Fitting a minibinder to a CinA strand edge and its neighbouring helices

An exposed β-strand edge offers backbone hydrogen bonds, but a binder must hold its own strand in register to use them. On this CinA C-terminal domain-containing protein from Pseudomonadota, the edge lies beside helices that mix nonpolar and charged side chains, so a partner has to suit both surfaces at once.

Target sequence: MAIAGDDRLEVLVGQVASRLTEAGWRLTTAESCTGGWIAKVCTDQAGSSRWFEDGLVTYSNAAKQSRLGVPASTLEGFGAVSAETATAMAAGARAEDHQRVALATTGIAGPGGGSERKPVGLVWFAWAWPDGHIITDSAVFAGDRDSIRRESVAHALRGVLAERSDA

Starting binder, 86 residues: MRRRYERPVSRREFRRVIRRIVRRARRQNAGLKGEPPRHYRIEITADELEKAFRYYRSRGHHGQAEIMALFRAAVRAALEAADRAQ

Predicted complex (target, then binder):
Amino acid sequence: MAIAGDDRLEVLVGQVASRLTEAGWRLTTAESCTGGWIAKVCTDQAGSSRWFEDGLVTYSNAAKQSRLGVPASTLEGFGAVSAETATAMAAGARAEDHQRVALATTGIAGPGGGSERKPVGLVWFAWAWPDGHIITDSAVFAGDRDSIRRESVAHALRGVLAERSDA
Amino acid sequence: MRRRYERPVSRREFRRVIRRIVRRARRQNAGLKGEPPRHYRIEITADELEKAFRYYRSRGHHGQAEIMALFRAAVRAALEAADRAQ
Repeated sequence: MAIAGDDRLEVLVGQVASRLTEAGWRLTTAESCTGGWIAKVCTDQAGSSRWFEDGLVTYSNAAKQSRLGVPASTLEGFGAVSAETATAMAAGARAEDHQRVALATTGIAGPGGGSERKPVGLVWFAWAWPDGHIITDSAVFAGDRDSIRRESVAHALRGVLAERSDA
Repeated sequence: MRRRYERPVSRREFRRVIRRIVRRARRQNAGLKGEPPRHYRIEITADELEKAFRYYRSRGHHGQAEIMALFRAAVRAALEAADRAQ
């Protein structure tokens, strides 16, 4: 599989910008393992302030709690790299804003930090839409830390473009 | 101005919502196998999430992030139980 290049990310961002502008929505990001990379590629686009609202990088568990409202019990019971934590991060980022799409990333970019149950390359994603629709997903990406993070950025952006079931 | 009380969702109705989500997840993920990358997509519709909020609020939970994490955990548990029964 080809690793996501900068040109691919730029194309994805252009598609996201068009989709959100057409819908009248703004994007907010809640990043952990991607370290702000999603926000960076979004804001590389001139005029991005029309559709990009804000981004939070919550790298520690304490930051996830204080900035995004992720419950301590969620982190204790499921860990930072989990569907439950990603969901809570996306919920916190959206913050009851009916014009905001939120996306969240949390994962193990490596080279260390993995386990058998949660291997290096495991990244959880959540997307929360203005009407309350939620999608969660995970993947185990191959490669080094840069490759895992880069593929995570691409996956997060593609999820904004994904079709959703009717409510 | 007084807030209106929302009607709670019963435990029976909550279980029906969970079963709907689990059935959808099993359909949507059928045949998704492959060594990296792996995907297991769970979709919760707006209507289903609204019912989850009503269920949890009536039981003393009030934070959005908390309720969404609790609900996602309930979906995980039900999916795992359904997979064991297969």

The binder began with a short strand paired against target Ile134 and Thr136, and its third helix lying across the target's helices. All structures and binding outcomes here were computed, not measured. Each step was compared with the parent, the best design so far.

The first step was Q64P, in the binder's third helix, where Gln64 rested against target Glu96. The predicted result was a large setback. Pro64 touched target Ala91 instead, and binder Arg72 lost its hydrogen bond to target Thr136. Proline lacks a backbone NH and may have distorted the helix.

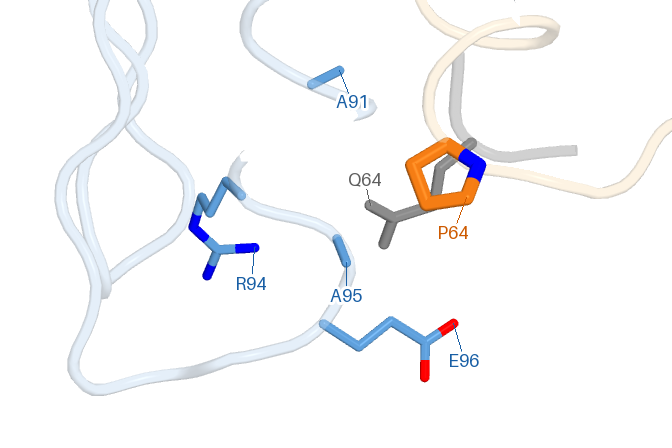
Q64P near target Ala91, Arg94, Ala95 and Glu96, with the old side chain gray, the new one orange and target residues blue. Each close-up shows one of several predicted models, with close polar atoms joined by dashes; the description keeps to bonds found in a majority of the models.

The second step combined I18V, in the binder's first helix, with H61G, in a loop. Neither original residue had a steady target contact. Introducing the pair brought a steep decline in predicted binding, with no reliable placement of the binder. Contacts did not explain this, though a smaller side chain or a looser loop could have unsettled the fold.

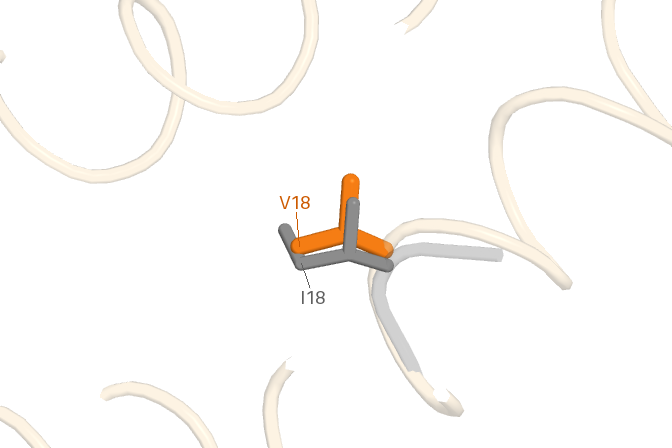
I18V, with no target residue close enough to be drawn.

Next came R72Y in the third helix. Binder Arg72 lay against target Ala83, Glu84 and Thr87 and hydrogen-bonded to Thr136. The edit likely made the binder looser than the parent. Tyr72 kept those contacts, but binder Ala73 lost touch with target Glu84. Removing a positive charge beside that glutamate may have been the cost.

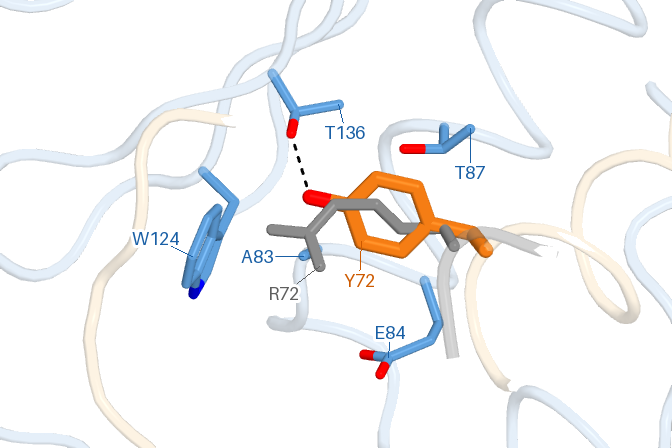
R72Y among target Ala83, Glu84, Thr87, Trp124 and Thr136.

The fourth step paired H39N with E43Y. Binder His39, in a loop, hydrogen-bonded to the backbone of target Ser138, while Glu43, on the strand, bonded to target His133 and Ser165 and lay against Ile135. With both edits, the target was predicted to find a much looser partner. No dependable complex emerged. Tyrosine may have been unable to replace the carboxylate's hydrogen bonds, but either edit could have been responsible.

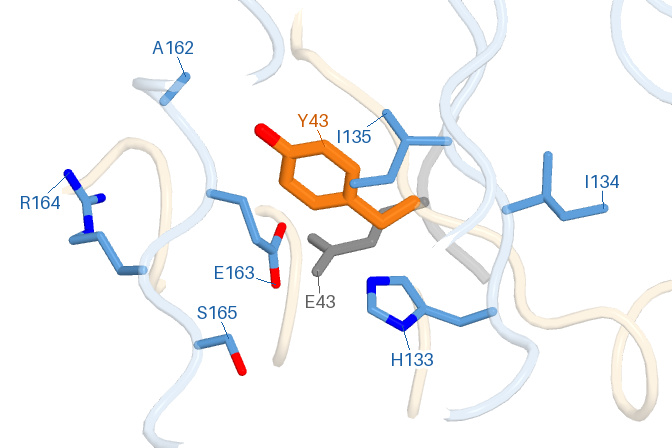
E43Y near target His133, Ile135 and Ser165.

I44N altered the binder strand where Ile44 made a backbone hydrogen bond with target Ile134. Against the parent, this variant lost heavily on predicted affinity, and its docking became uncertain. Asparagine has the same backbone groups, so the strand probably relied on isoleucine's nonpolar bulk and preference for β structure to stay in place.

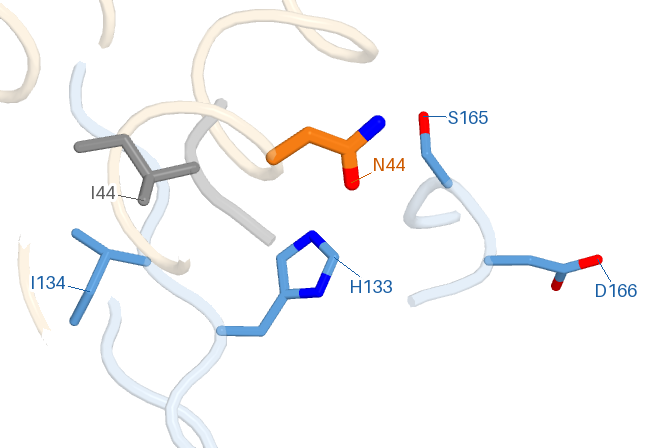
I44N laid onto the parent's pose, near target His133, Ile134, Ser165 and Asp166.

The sixth step joined R38E and I42V. Binder Arg38, in a loop, only grazed target Ser138, and Ile42 paired with the backbone of target Thr136. The predicted result was an improvement. Glu38 formed a salt bridge with target Arg117, Val42 kept the strand pairing, and binder Ala65 and Ala69 gained contacts with target Gly69 and Pro71, respectively. The charge reversal plausibly helped, although the edits were not separated. Both were carried into the new parent.

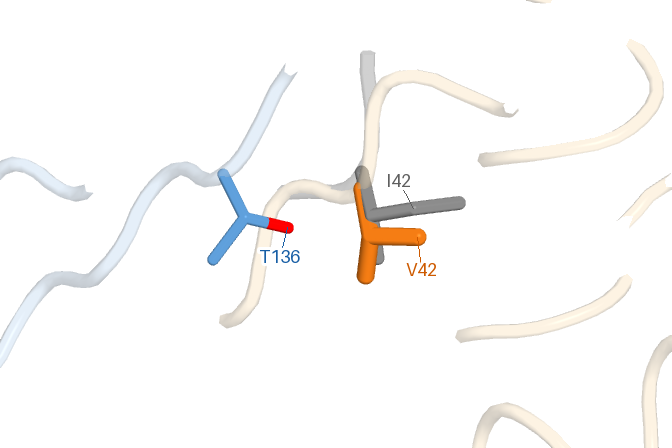
I42V beside target Thr136.

A46Y and R72H followed. Ala46, in the binder's second helix, touched target Asp131, and Arg72 still spanned target Ala83, Glu84, Thr87 and Thr136. Together they produced a sharp fall in modelled binding. Tyr46 added contact with target Gly132, while His72 kept Ala83 and Thr136 but no longer reached Glu84 or Thr87. The shorter, mostly neutral histidine may have suited this acidic spot poorly, though Tyr46 could share the blame.

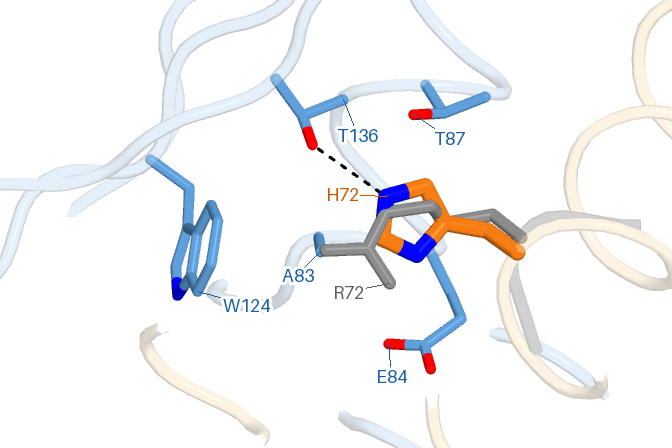
R72H among target Ala83, Glu84, Thr87, Trp124 and Thr136.

The eighth step, T45N, changed the loop after the binder strand, where Thr45 lay against target His133 and Ala167. It likely left the binder neither tighter nor looser. Asn45 merely brushed target Gly132 and His133, while binder Arg41 gained a salt bridge with target Asp137. Either the threonine contacts mattered little or the new bridge offset their loss. The parent kept Thr45.

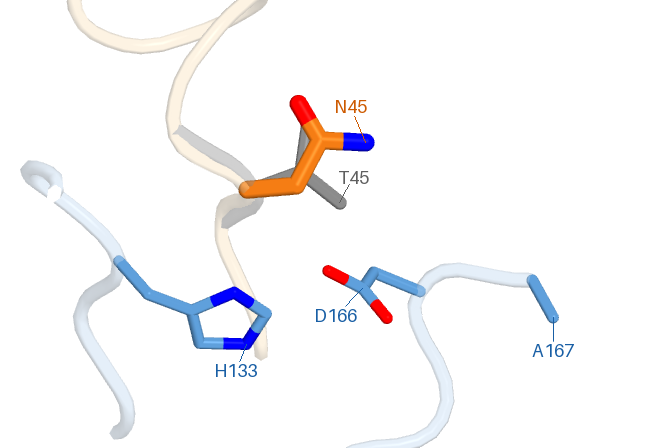
T45N near target His133, Asp166 and Ala167.

H39Q was then combined with I44W. Binder His39 by now only skimmed target Trp124 and Ser138, and Ile44 paired with target Ile134. The target was expected to find this variant a far looser partner. The model gave no trustworthy arrangement. Tryptophan may have been too bulky for the space beside the strand, although its effect was not isolated.

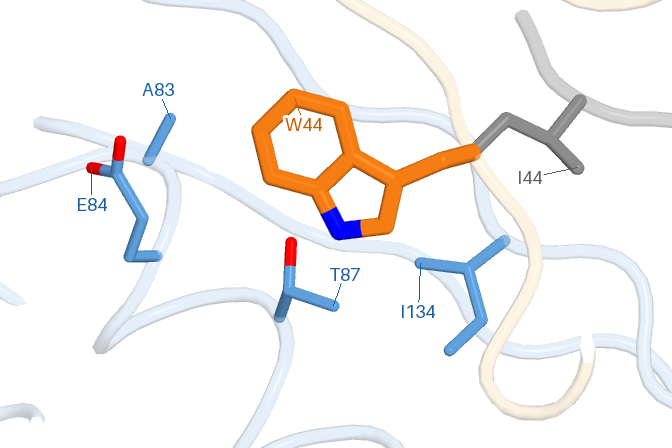
I44W near target Ala83, Glu84, Thr87 and Ile134.

R41N shortened the residue just before the binder strand, where Arg41 lay across target Ile135 and Asp137. Against the parent, it lost by a wide margin on computed affinity. The binder no longer docked convincingly. Arginine could offer a long carbon chain to the isoleucine and a positive charge near the aspartate, and asparagine supplied neither.

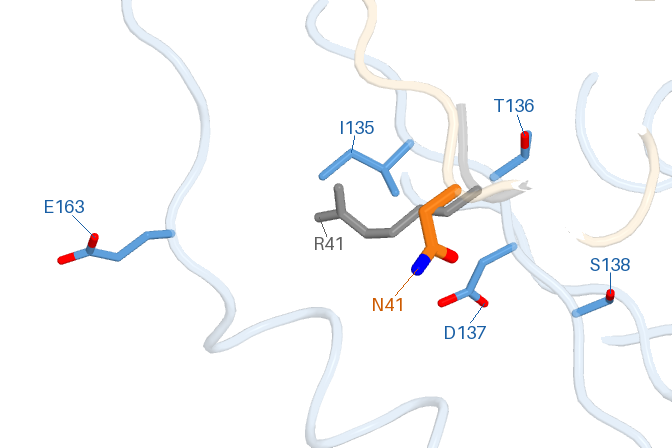
R41N laid onto the parent's pose, near target Ile135, Thr136, Asp137, Ser138 and Glu163.

The eleventh step, I44T, returned to the binder residue paired with target Ile134. The prediction was a major setback, with no well-defined binding position. Threonine is β-branched like isoleucine, but smaller and polar, so branching alone seemed insufficient. Taken with the asparagine result, this suggested a need for nonpolar bulk.

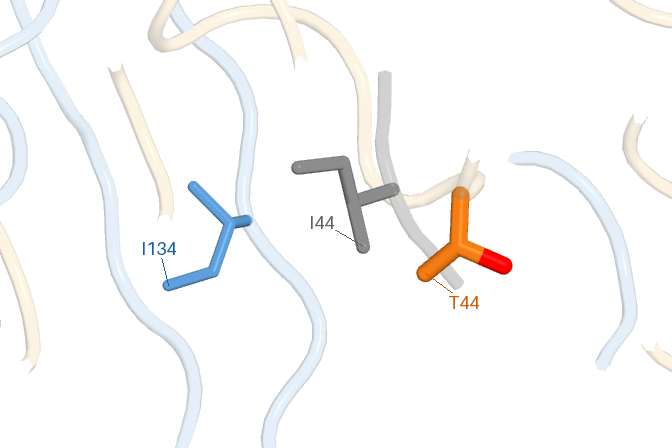
I44T laid onto the parent's pose, beside target Ile134.

L49S changed the binder's second helix, where Leu49 rested on target Gly132 and Ile134. Introducing it improved predicted binding. Ser49 gave up the Ile134 contact but hydrogen-bonded to the backbone of Gly132. Elsewhere, binder Gln64 gained a hydrogen bond to target Arg94, and binder Met68 lost contact with target Thr87. A small hydroxyl group probably suited the exposed glycine backbone better than leucine did. This variant became the parent.

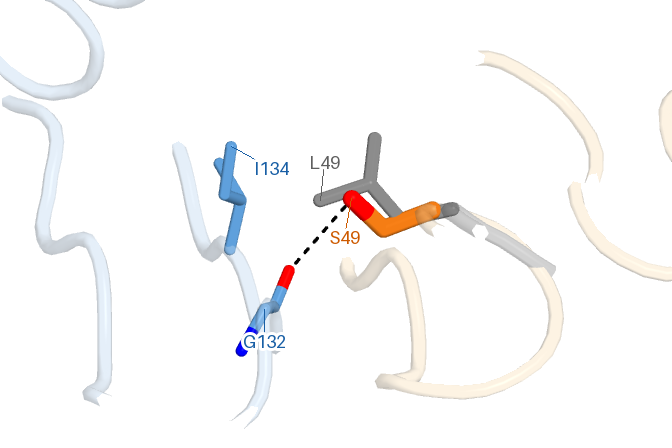
L49S beside target Gly132 and Ile134.

R41L put a nonpolar residue where binder Arg41 covered target Ile135 and Asp137. It likely made the binder much looser than the parent, and no credible complex was found. Leucine could in principle pack against isoleucine, so this result and the one for asparagine pointed to arginine's charge or reach as the missing feature.

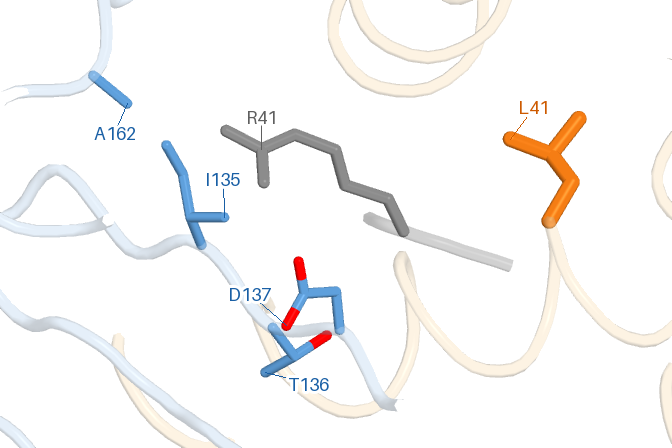
R41L laid onto the parent's pose, near target Ile135, Thr136, Asp137 and Ala162.

The fourteenth step made A73V and R76Q in the third helix. Both original binder residues touched target Phe78, and Arg76 also formed a salt bridge with target Glu84. With these edits, the target was predicted to find a considerably looser partner. Neither new residue held a steady contact, the binder shifted, and its Gln64 lost target Arg94 and Glu96. Loss of the bridge, crowding by valine, or both may have displaced the helix.

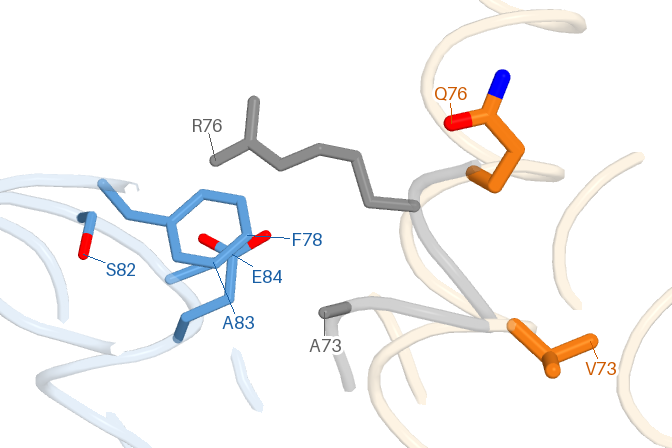
A73V and R76Q near target Phe78, Ser82, Ala83 and Glu84.

E38W and V42N came next. In this parent, binder Glu38 made only glancing contact with target Arg117 and Trp124, while Val42 paired with target Thr136. The variant lost badly on predicted affinity and could not be placed with confidence. Asparagine may have weakened the strand, as suspected at binder position 44, but the bulky tryptophan could also have interfered.

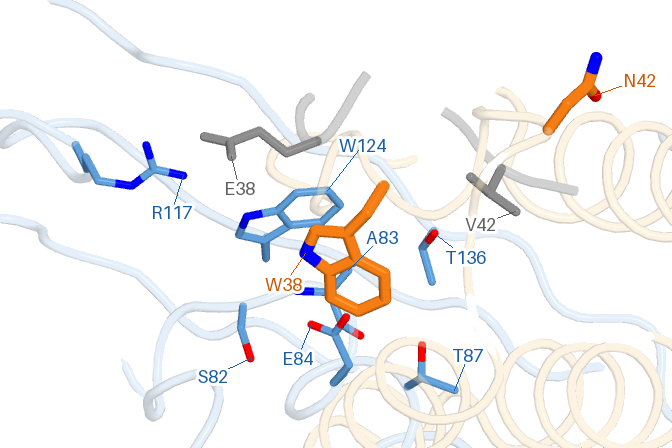
E38W and V42N laid onto the parent's pose, near target Glu84, Thr87, Arg117, Trp124 and Thr136.

The sixteenth step combined E38K, at the same lightly engaged loop position, with A69S, where the binder's third helix met target Pro71 and Thr74. The predicted result was a neutral change. Lys38 had no lasting contact, Ser69 hydrogen-bonded to Thr74 but lost Pro71, and binder His39 settled against target Leu122 and Trp124. Unless opposing effects cancelled, a negative charge at binder position 38 was dispensable here. Neither edit was kept.

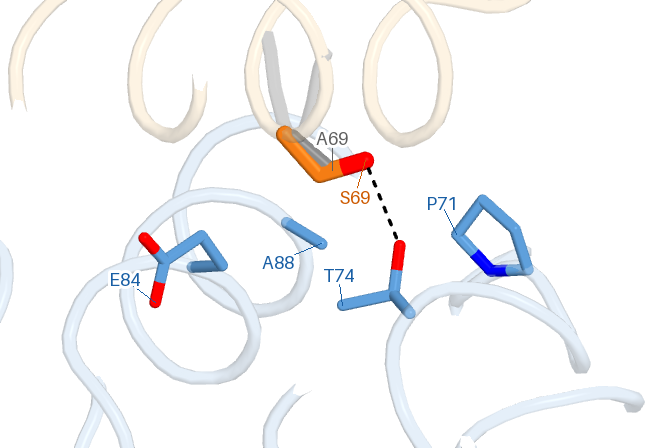
A69S near target Pro71, Thr74, Glu84 and Ala88.

V42I restored the binder's original residue at the backbone pairing with target Thr136. Introducing it gave no real shift in computed binding. Ile42 made the same hydrogen bond, suggesting that either β-branched, nonpolar residue served and that valine alone was unlikely to explain the sixth step's gain. The parent retained Val42.

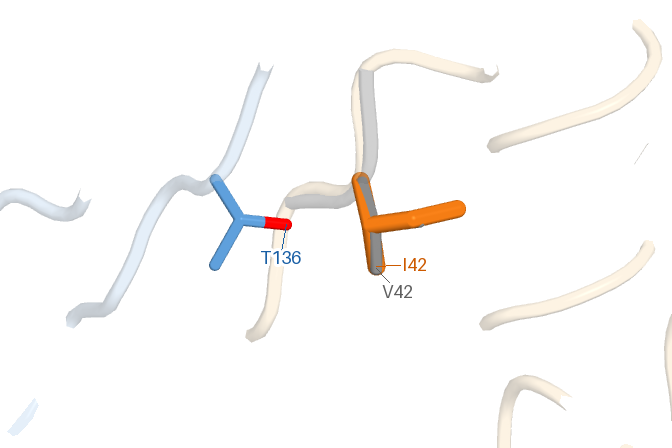
V42I beside target Thr136.

R41L was also tried with Q64I. Binder Arg41 lay on target Ile135 and Asp137, while Gln64 hydrogen-bonded to target Arg94 and touched Ala95 and Glu96. The pair likely made the binder far looser than the parent, and its position was unresolved. Isoleucine could not supply glutamine's side-chain hydrogen bond, but R41L alone had already caused a large predicted loss, so the effect of Q64I remained unknown.

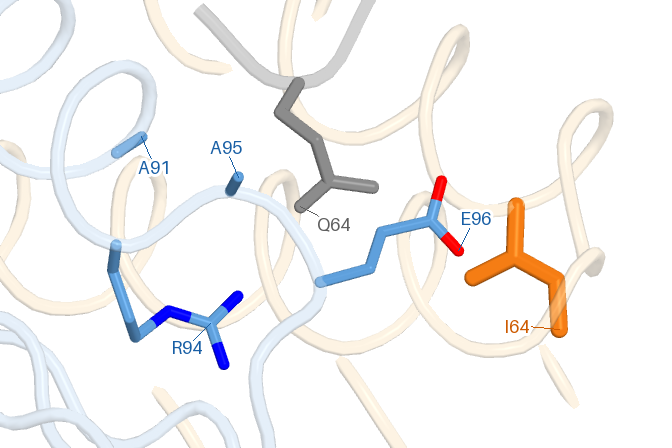
Q64I laid onto the parent's pose, near target Ala91, Arg94, Ala95 and Glu96.

The best design overall came from the twelfth step and carried R38E, I42V and L49S. It was predicted to bind far better than the starting binder, with a confidently modelled interface.

Final sequence: MRRRYERPVSRREFRRVIRRIVRRARRQNAGLKGEPPEHYRVEITADESEKAFRYYRSRGHHGQAEIMALFRAAVRAALEAADRAQ

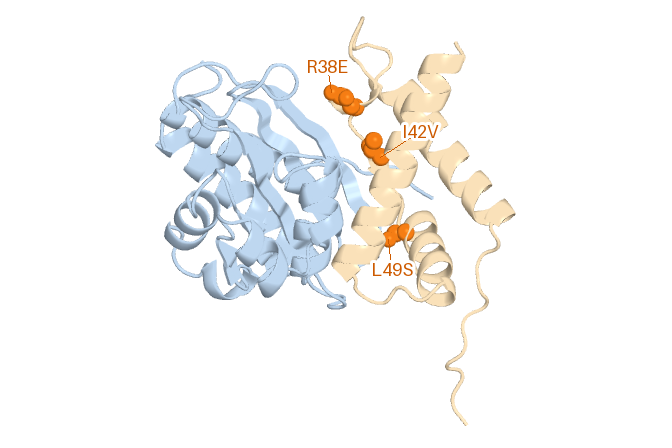
The final complex, with the target pale blue, the binder pale orange and side chains that differ from the start as orange spheres.

Along the target's strand edge, the predictions favored backbone pairing with Ile134 and Thr136, supported by isoleucine at binder position 44 and valine or isoleucine at 42. Beside that pairing, they favored binder Arg41 over target Ile135 and Asp137, and a small hydrogen-bonding serine at binder position 49 against target Gly132. Binder Glu43 held hydrogen bonds to target His133 and Ser165, though it was never changed alone.

Across the target's helices, the predictions favored keeping binder Arg72 and Arg76 near target Glu84, Ala73 against target Phe78, and Gln64 near target Arg94 and Glu96, with the evidence for positions 73 and 76 coming only from a joint change. Binder positions 38, 45 and 69 appeared more tolerant. The changes to avoid, by these predictions, were polar residues at binder position 44, shorter uncharged residues at 41, aromatic replacements for Arg72, and proline at 64.